Designing an antibody Fv against an antibiotic biosynthesis monooxygenase

A tyrosine on a helix, with charged and polar neighbours, is the landmark of this site on an antibiotic biosynthesis monooxygenase from the Bacteroidota/Chlorobiota group. Nothing here is measured: all structures and outcomes are computed predictions.

Target sequence: MKQIFIDQFIVPAIAQQEFKERMKVNRDFIKKLDGFVEDKAYERHDERGNLICITTAIWENEYVLQKAKEAVQQLYQQQGFDMKAMLQRLHISMERNTYQAITD

Starting Fv: VH: EVKLLESGGGLVQPGGSLKLSCAASGFPFSKSWMNWVRQAPGKGLEWIGEIYKDGSIINYTPSLKDKFIISRDNAKNTLYLQMIKVRSEDTALYYCVRIIFKTAEFESWGQGTLVTVSA VL: QAVVTQESALTTSPGETVTLTCRSSTGAGAGRLLANWVQEKPDHLFTGLIGGTSNRVPGVPARFSGSLIGDKAALTITGAQTEDEAIYFCALYSNSQWVFGGGTKLTVL

In silico complex, binder last:
């Protein structure tokens, strides 16, 4: 069953450029992974000037989604990158969930 | 035609070591996730672990992590299982298994190689 | 660690429909079960039947189908044949692991 991986980020104004640079790196990487179906990214700004960003990525099944998560973690290790540390330093909040499509 | 041929089984004493091989042909081995599975006599199947297509990621059943080392040589189309400090409960048929990532199928199974651990 | 539970034995007759089930002790929801079904015939001949819960391996007869029923993965054999007498294992995927059930011995009389 296809897996829909959805992140929501709330990004302070000062953090937006660094956030978008990391998002591009991640999105370019996952598009090359086996079992990738598609991704989309959406944005708005709230009344305080925060960027509210939603990313969606669709994977063929839970197996390839798990393999993609492992591959991204290996990429982070190779780059010396720590996602949790970046989110904390930049005061970015993230909510991450996985969904299945509602069938009619 | 997909073929998986396990070899390297045999009699080994407790505390010994043994390295099993699986020769693969008929599919793009270097693009495939590979698995080891075993079946002890009169018992069911036990998944040992998996290895990513380039060997960079290896996952094991947690209780088996310190007993086995999975590796691969993509130039030789060969999957390996190194067995460490074997015990009598490691007596089993050992199978290599190809998984199809798009469908998550255990599509192709080898015939197995028998490891017998006895004093 | 998760335990995967299958019926130990089932009996059916040629031409009947039989359903084998597979459940995780961790109670994964129906939409999250990723299952494989494997057939064992004498002696130790393993054939993949179903992967990705419902994807039939190429060459597997159409009478074999996989599905989710409630909190269980299911293998249904529609119109069982005498050559379907075998042991059927399921494996469920979770936390970068496959866990096999104990197998169901299907007898076709």
């Amino acid at each position: 069953m296809k897996q829909i991986f959805i992140d929501q980020f709330i990004v302070p104004a000062i953090a937006q450029q660094e956030f978008k640079e990391r998002m591009k790196v991640n999105r370019d990487f996952i598009k090359k992974l086996d079992g990738f179906v598609e991704d989309k990214a959406y944005e708005r700004h709230d009344e305080r000037g925060n960027l509210i960003c939603i990313t969606t990525a669709i994977w063929e099944n839970e197996y390839v989604l798990q393999k993609a998560k492992e591959a991204v973690q290996q990429l982070y290790q190779q780059q010396g990158f720590d996602m949790k540390a970046m989110l904390q330093r930049l005061h970015i909040s993230m909510e991450r969930n996985t969904y299945q499509a509602i069938t009619d | 035609e997909v073929k998986l041929l396990e070899s390297g089984g045999g009699l080994v004493q407790p505390g010994g070591s043994l390295k099993l091989s699986c020769a693969a042909s008929g599919f793009p081995f270097s693009k495939s996730w590979m698995n080891w599975v075993r079946q002890a006599p009169g018992k069911g199947l036990e998944w040992i672990g998996e290895i990513y297509k380039d060997g960079s990621i290896i996952n094991y059943t947690p209780s088996l992590k310190d007993k086995f080392i999975i590796s691969r040589d993509n130039a030789k189309n060969t999957l390996y299982l190194q067995m460490i400090k074997v015990r009598s409960e490691d007596t089993a048929l050992y199978y290599c298994v190809r998984i199809i990532f798009k469908t998550a199928e255990f599509e192709s199974w080898g015939q197995g190689t028998l490891v017998t651990v006895s004093a | 660690q998760a335990v995967v539970t299958q019926e130990s034995a089932l009996t059916t007759s040629p031409g009947e429909t039989v359903t084998l089930t597979c459940r995780s002790s961790t109670g994964a929801g129906a939409g999250r079960l990723l299952a494989n079904w494997v057939q064992e015939k004498p002696d130790h001949l393993f054939t993949g039947l179903i992967g990705g819960t419902s994807n039939r391996v190429p060459g597997v007869p159409a009478r074999f189908s996989g599905s989710l029923i409630g909190d269980k993965a299911a293998l249904t054999i529609t119109g069982a044949q005498t050559e379907d007498e075998a042991i059927y294992f399921c494996a469920l995927y979770s936390n970068s692991q496959w866990v096999f059930g104990g197998g169901t011995k299907l007898t076709v009389l």

Numbering runs sequentially along each chain, and antibody residues are marked heavy or light. The tyrosine is target Y63. At the start it sits among heavy I99, F101 and A104 and light L34, Y93 and W98, and it hydrogen bonds to heavy E50. Each trial mutates the reference, the best design so far.

1. The heavy I99M + light L34K variant is predicted to associate far less readily than the reference. Both original side chains lie against target Y63, and light L34 also meets target E62. The variant cannot be placed reliably. Burying a lysine beside the ring may be costly, but the methionine could also contribute.

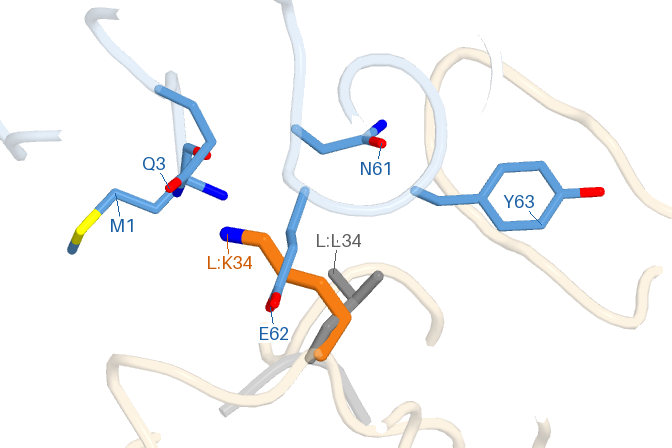
Light L34K, laid onto the earlier pose, with the old side chain gray, the new one orange and target residues including N61, E62 and Y63 blue. Dashes in these pictures mark polar contacts in a single prediction; the description keeps to bonds found in a majority of the models.

2. Incorporating heavy K53D + light Y93I is expected to reduce affinity sharply. Heavy K53 forms a salt bridge with target D34, and light Y93 rests against target Y63 and Q66. No dependable structure emerges, but setting acid against acid and removing a broad aromatic surface are both plausible costs.

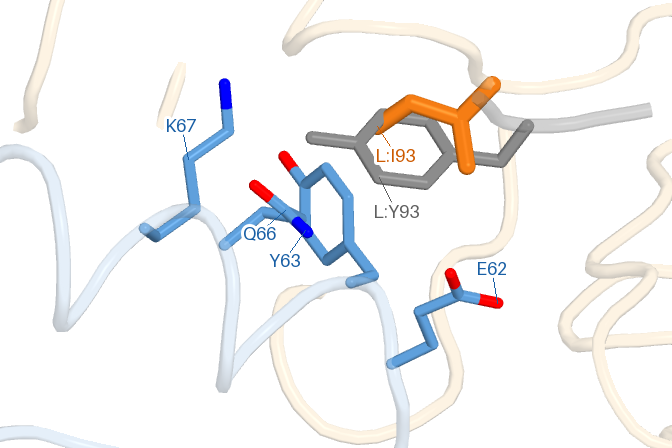
Light Y93I with target E62, Y63, Q66 and K67.

3. Under heavy E50N + light G31A, predicted binding is far worse. Heavy E50 hydrogen bonds to target Y63 and pairs with target K67, whereas light G31 only grazes target M1, Q3 and Q100. The new arrangement is uncertain, but neutral asparagine cannot keep the salt bridge, making it the likelier cause.

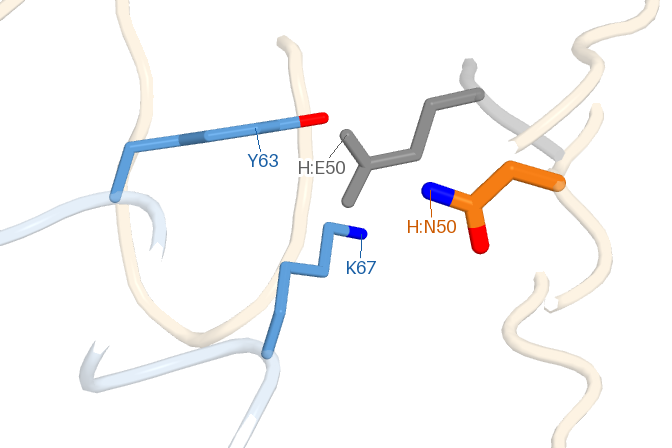
Heavy E50N with target Y63 and K67.

4. The heavy E50L + light Y93H variant is modelled as associating much less readily than the reference, with no trustworthy geometry. Leucine offers neither a charge for target K67 nor a hydrogen bond for target Y63. Histidine is smaller and more polar than the tyrosine beside target Y63 and Q66, so either mutation could hurt.

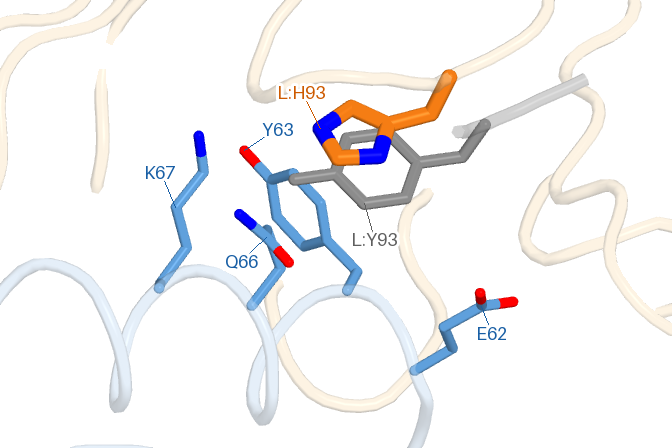
Light Y93H with target E62, Y63, Q66 and K67.

5. Incorporating heavy F101R + light S96F greatly reduces predicted affinity. Heavy F101, in CDR-H3, covers target D34, Y63 and V64, while light S96 hydrogen bonds to target Q66 and E70. The new contacts are unresolved. The pair probably mismatches both spots, putting charge where a ring fits and bulk where a small polar group fits.

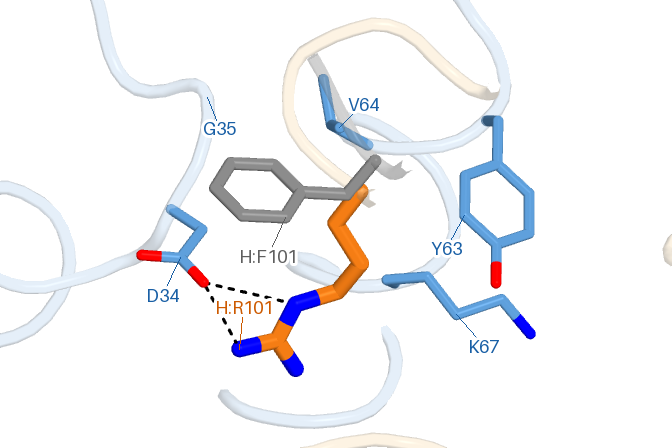
Heavy F101R with target D34, G35, Y63, V64 and K67.

6. Under heavy S56R + light R32L, computed binding is much worse. Heavy S56 hydrogen bonds to target Q74, and light R32 only brushes target E62. Arginine may crowd the serine's spot, and leucine removes a positive charge near an acid, but without a credible model of the complex these remain guesses.

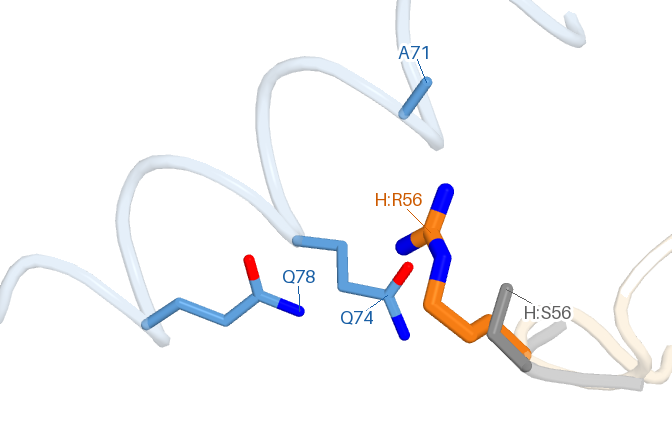
Heavy S56R, laid onto the earlier pose, with target A71, Q74 and Q78.

7. The heavy S56K + heavy I57T variant is predicted to associate less readily than the reference. In CDR-H2, the serine bonds to target Q74 and the isoleucine leans on target E70. The variant's placement is unclear. A long cation at heavy 56 again accompanies a loss, though threonine's smaller nonpolar surface may matter too.

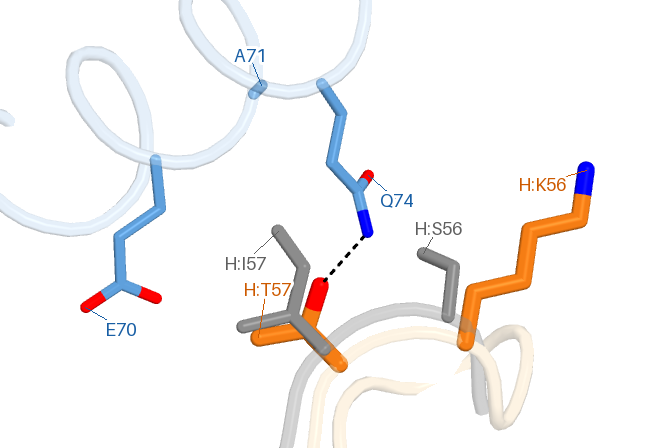
Heavy S56K + heavy I57T with target E70, A71 and Q74.

8. Incorporating light L34V + light Y93F is expected to boost affinity, and this becomes the reference. Valine keeps contact with target E62 and Y63. Phenylalanine retains target Y63 and Q66 and also reaches K67. Light G31 gains a backbone hydrogen bond to target Q3, while heavy W33 leaves target K67 and heavy K102 leaves target E60. Modest trimming may let the light chain settle more snugly, though neither mutation is tested alone.

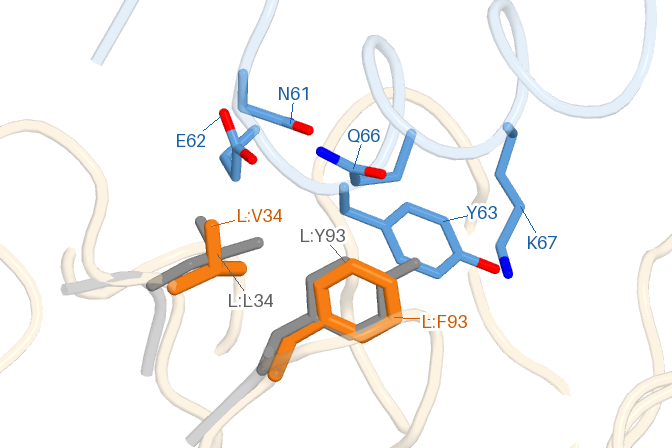
Light L34V + light Y93F with target E62, Y63, Q66 and K67.

9. Under heavy I57L + light G31A, predicted binding is essentially unaffected, so the reference stays. Leucine keeps the isoleucine's contact with target Q74 but loses target E70. Alanine preserves the backbone bond to target Q3 and adds contact with target M1 and Q100. These changes may cancel or simply be minor. Tolerance of alanine here points further toward heavy E50N as the problem in trial 3.

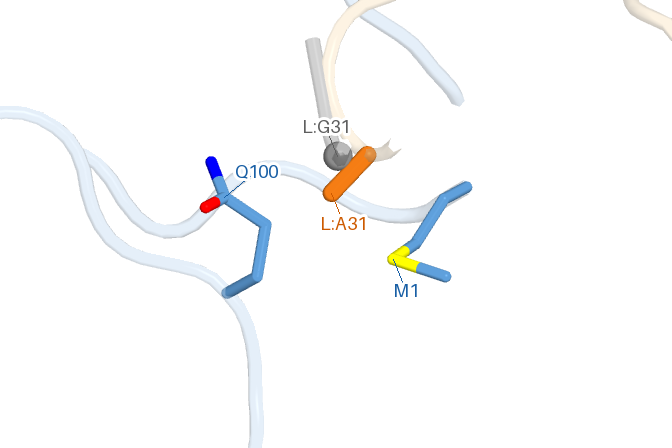
Light G31A with target M1 and Q100.

10. The heavy Y52H + heavy A104G variant is computed to associate less readily than the reference. In the reference, heavy Y52 lies along target K67 and hydrogen bonds to its backbone and to target E70. The shorter histidine makes no lasting contact, and glycine nearly loses the alanine's contact with target Y63. New hydrogen bonds elsewhere, including heavy S56 to target Q74, apparently do not compensate.

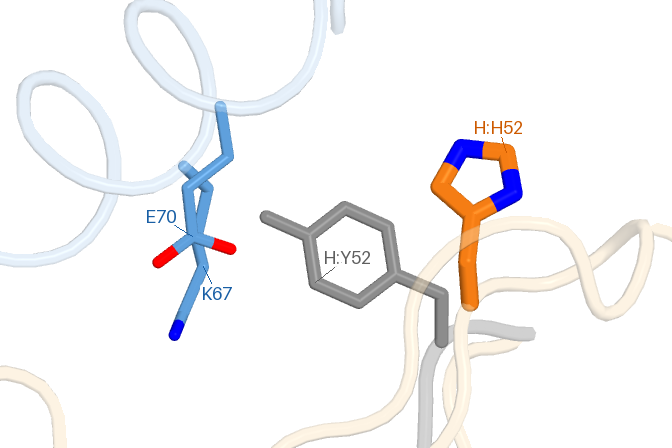
Heavy Y52H with target K67 and E70.

11. Incorporating light R32Y + light F93W is predicted to reduce affinity severely. In the reference, light R32 forms a salt bridge with target E62, and light F93 fits against target Y63, Q66 and K67. No reliable complex results. Tyrosine gives up the charge pairing, and tryptophan may be too large for the space.

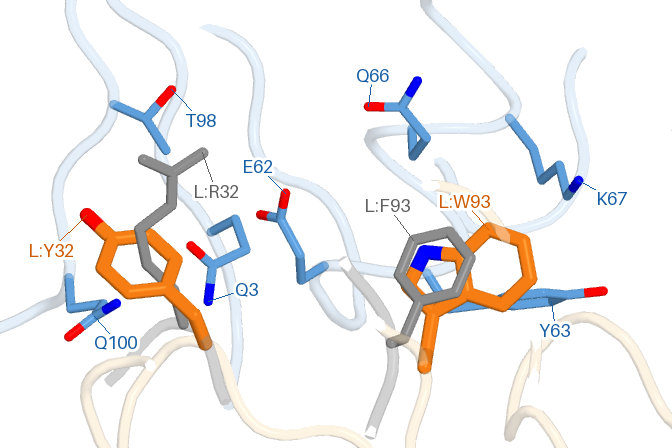
Light R32Y + light F93W with target residues including E62, Y63, Q66 and K67.

12. Under heavy I99T + light R32W, modelled binding is worse. Threonine still meets target Y63, but tryptophan trades the salt bridge to target E62 for no stable contact. Heavy F101 also slips off target Y63 and K67, and light G31 loses its bond to target Q3. Both the missing charge and a more polar pocket could contribute.

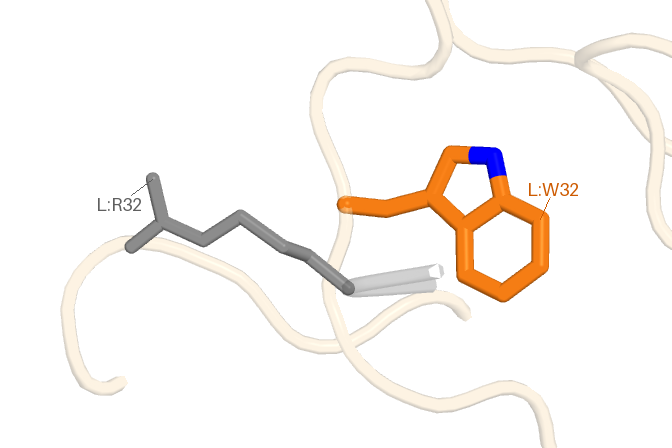
Light R32W, with the old binder laid onto the new pose and no target residue near enough to draw.

13. The heavy F101L + light F93V variant is expected to associate less readily than the reference. Both smaller side chains still reach target Y63, but leucine loses target V64, and valine loses target Q66 and K67. The salt bridge from heavy K53 to target D34 also goes. The rings seem useful because they span the tyrosine's neighbours as well.

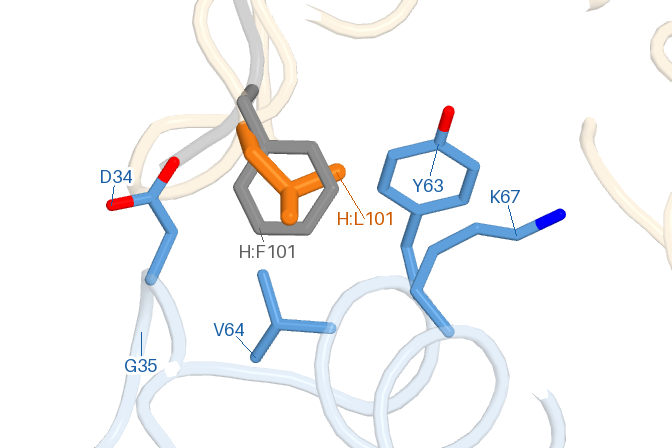
Heavy F101L with target D34, G35, Y63, V64 and K67.

14. Incorporating light R32N + light F93W cuts predicted affinity steeply, leaving the geometry uncertain. As in trial 11, the cation facing target E62 disappears and the ring beside target Y63 grows. Because both trials share both features, they cannot separate lost charge from crowding.

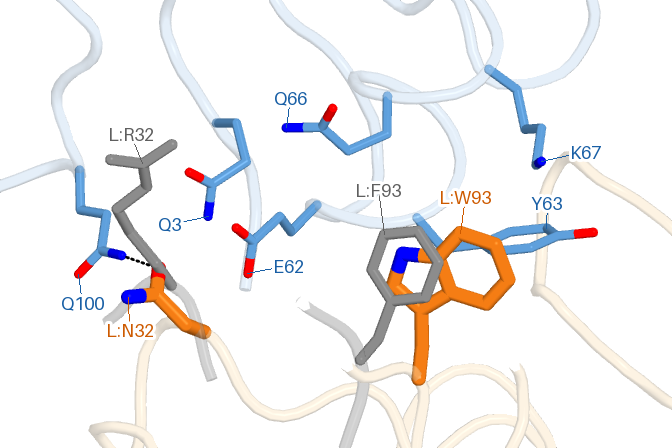
Light R32N + light F93W with target residues including E62, Y63, Q66 and K67.

15. Under heavy E105R + light S96N, predicted binding is better, and both mutations carry forward. Serine bonds only to target E70 in the reference, while the longer asparagine, both donor and acceptor, bonds to target K67 and E70. Heavy W33 regains target K67, although heavy Y52 loses some contact and heavy K53 loses its salt bridge. Heavy 105 has no steady target contact before or after, so contacts cannot explain any part it plays.

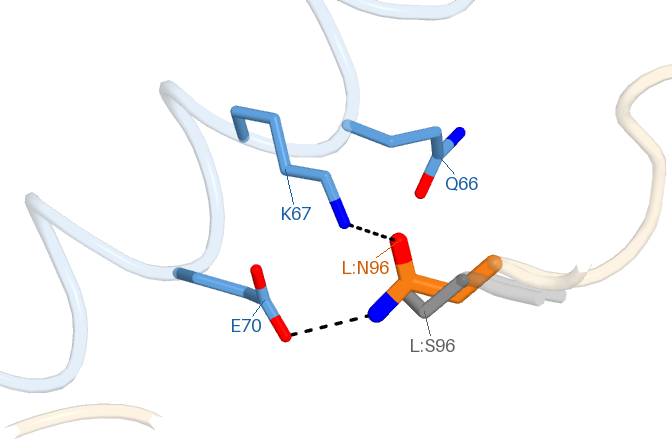
Light S96N with target Q66, K67 and E70.

16. The heavy W33Q + heavy I99L variant is predicted to associate more readily than the reference and replaces it. Glutamine, in CDR-H1, exchanges tryptophan's contact with target K67 for a hydrogen bond to target Y63, while leucine stays against that ring. Heavy E50 regains its bond to target Y63, and heavy Y52 re-engages target K67. Better polar partners for the tyrosine's hydroxyl may explain the gain, though leucine's shape could also help.

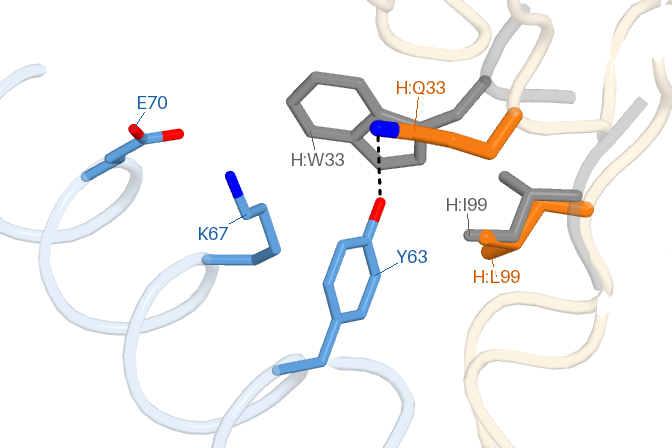
Heavy W33Q + heavy I99L with target Y63, K67 and E70.

17. Incorporating heavy F101I + light G31D is expected to reduce affinity greatly. Isoleucine keeps target D34 and adds a backbone bond to target N61, but loses the ring's contacts with target Y63, V64 and K67. Aspartate loses glycine's backbone bond to target Q3. The Fv shifts, bringing heavy Y52 onto target L33 and D34, which suggests that one or both original residues help hold its alignment.

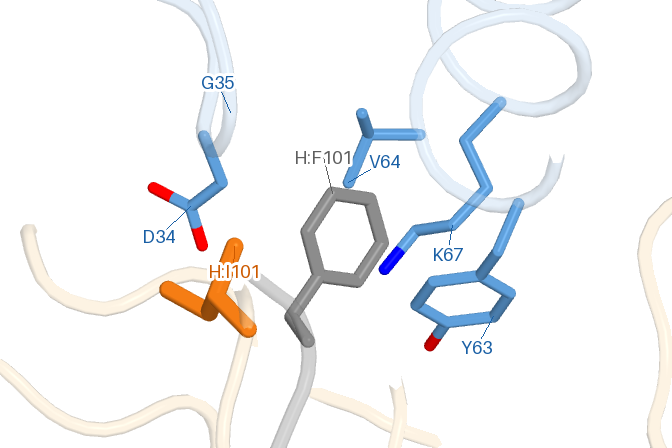
Heavy F101I with target D34, G35, Y63, V64 and K67.

18. Under heavy E50G + light R32E, computed binding is far worse. Glycine removes the bond to target Y63 and the salt bridge to target K67, and heavy Q33 also lets go of that tyrosine. Light E32 only skims target E62, which the arginine paired with. Both originals sit near like charges (heavy E50 by target E70, light R32 by target K69), but their attractions appear to outweigh that cost.

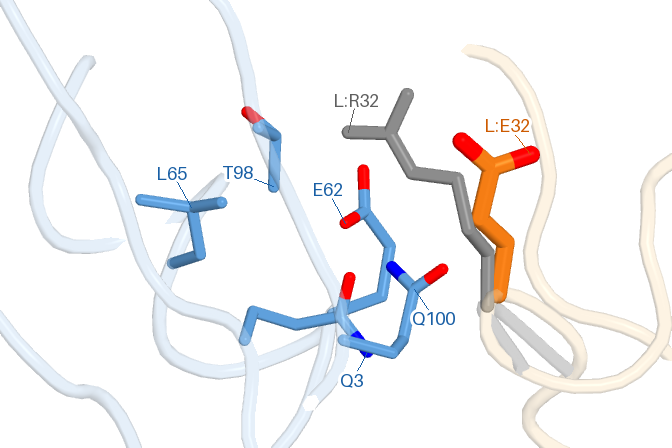
Light R32E with target Q3, E62, L65, T98 and Q100.

The best design is the one from trial 16, predicted to bind far better than the start. It carries heavy W33Q + I99L + E105R and light L34V + Y93F + S96N.

Final Fv: VH: EVKLLESGGGLVQPGGSLKLSCAASGFPFSKSQMNWVRQAPGKGLEWIGEIYKDGSIINYTPSLKDKFIISRDNAKNTLYLQMIKVRSEDTALYYCVRLIFKTARFESWGQGTLVTVSA VL: QAVVTQESALTTSPGETVTLTCRSSTGAGAGRLVANWVQEKPDHLFTGLIGGTSNRVPGVPARFSGSLIGDKAALTITGAQTEDEAIYFCALFSNNQWVFGGGTKLTVL

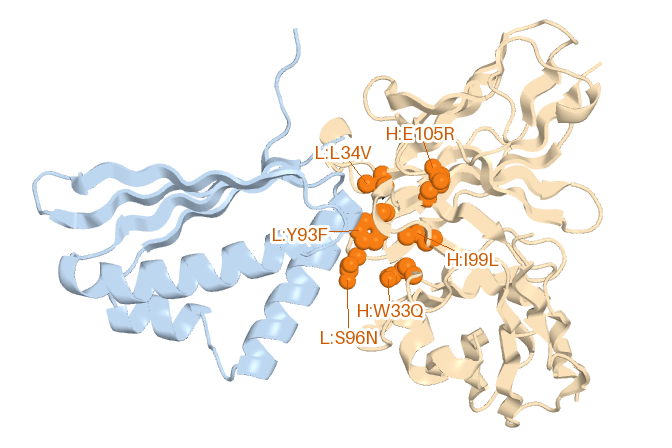
The whole final complex, with the target pale blue, the binder pale orange and side chains that differ from the start as orange spheres.

The predictions favor enclosing target Y63 with nonpolar side chains (heavy L99, F101 and A104, light F93 and W98) while heavy Q33 and E50 supply hydrogen bonds. Phenylalanine appears to suit heavy 101 and light 93 because it also covers neighbouring helix residues.

Around that pocket, they favor an acid at heavy 50 for target K67, and arginine at light 32 with a compact valine at light 34 for target E62. Heavy Y52 and light N96 provide hydrogen bonds to target K67 and E70, and a small residue at heavy 56 seems to suit target Q74.

They disfavor adding charge to the pocket's nonpolar lining, replacing its rings with aliphatic side chains, tryptophan at light 93, long cations at heavy 56, and removing the charge at heavy 50 or light 32. Since every trial pairs mutations, each single-position preference remains an inference.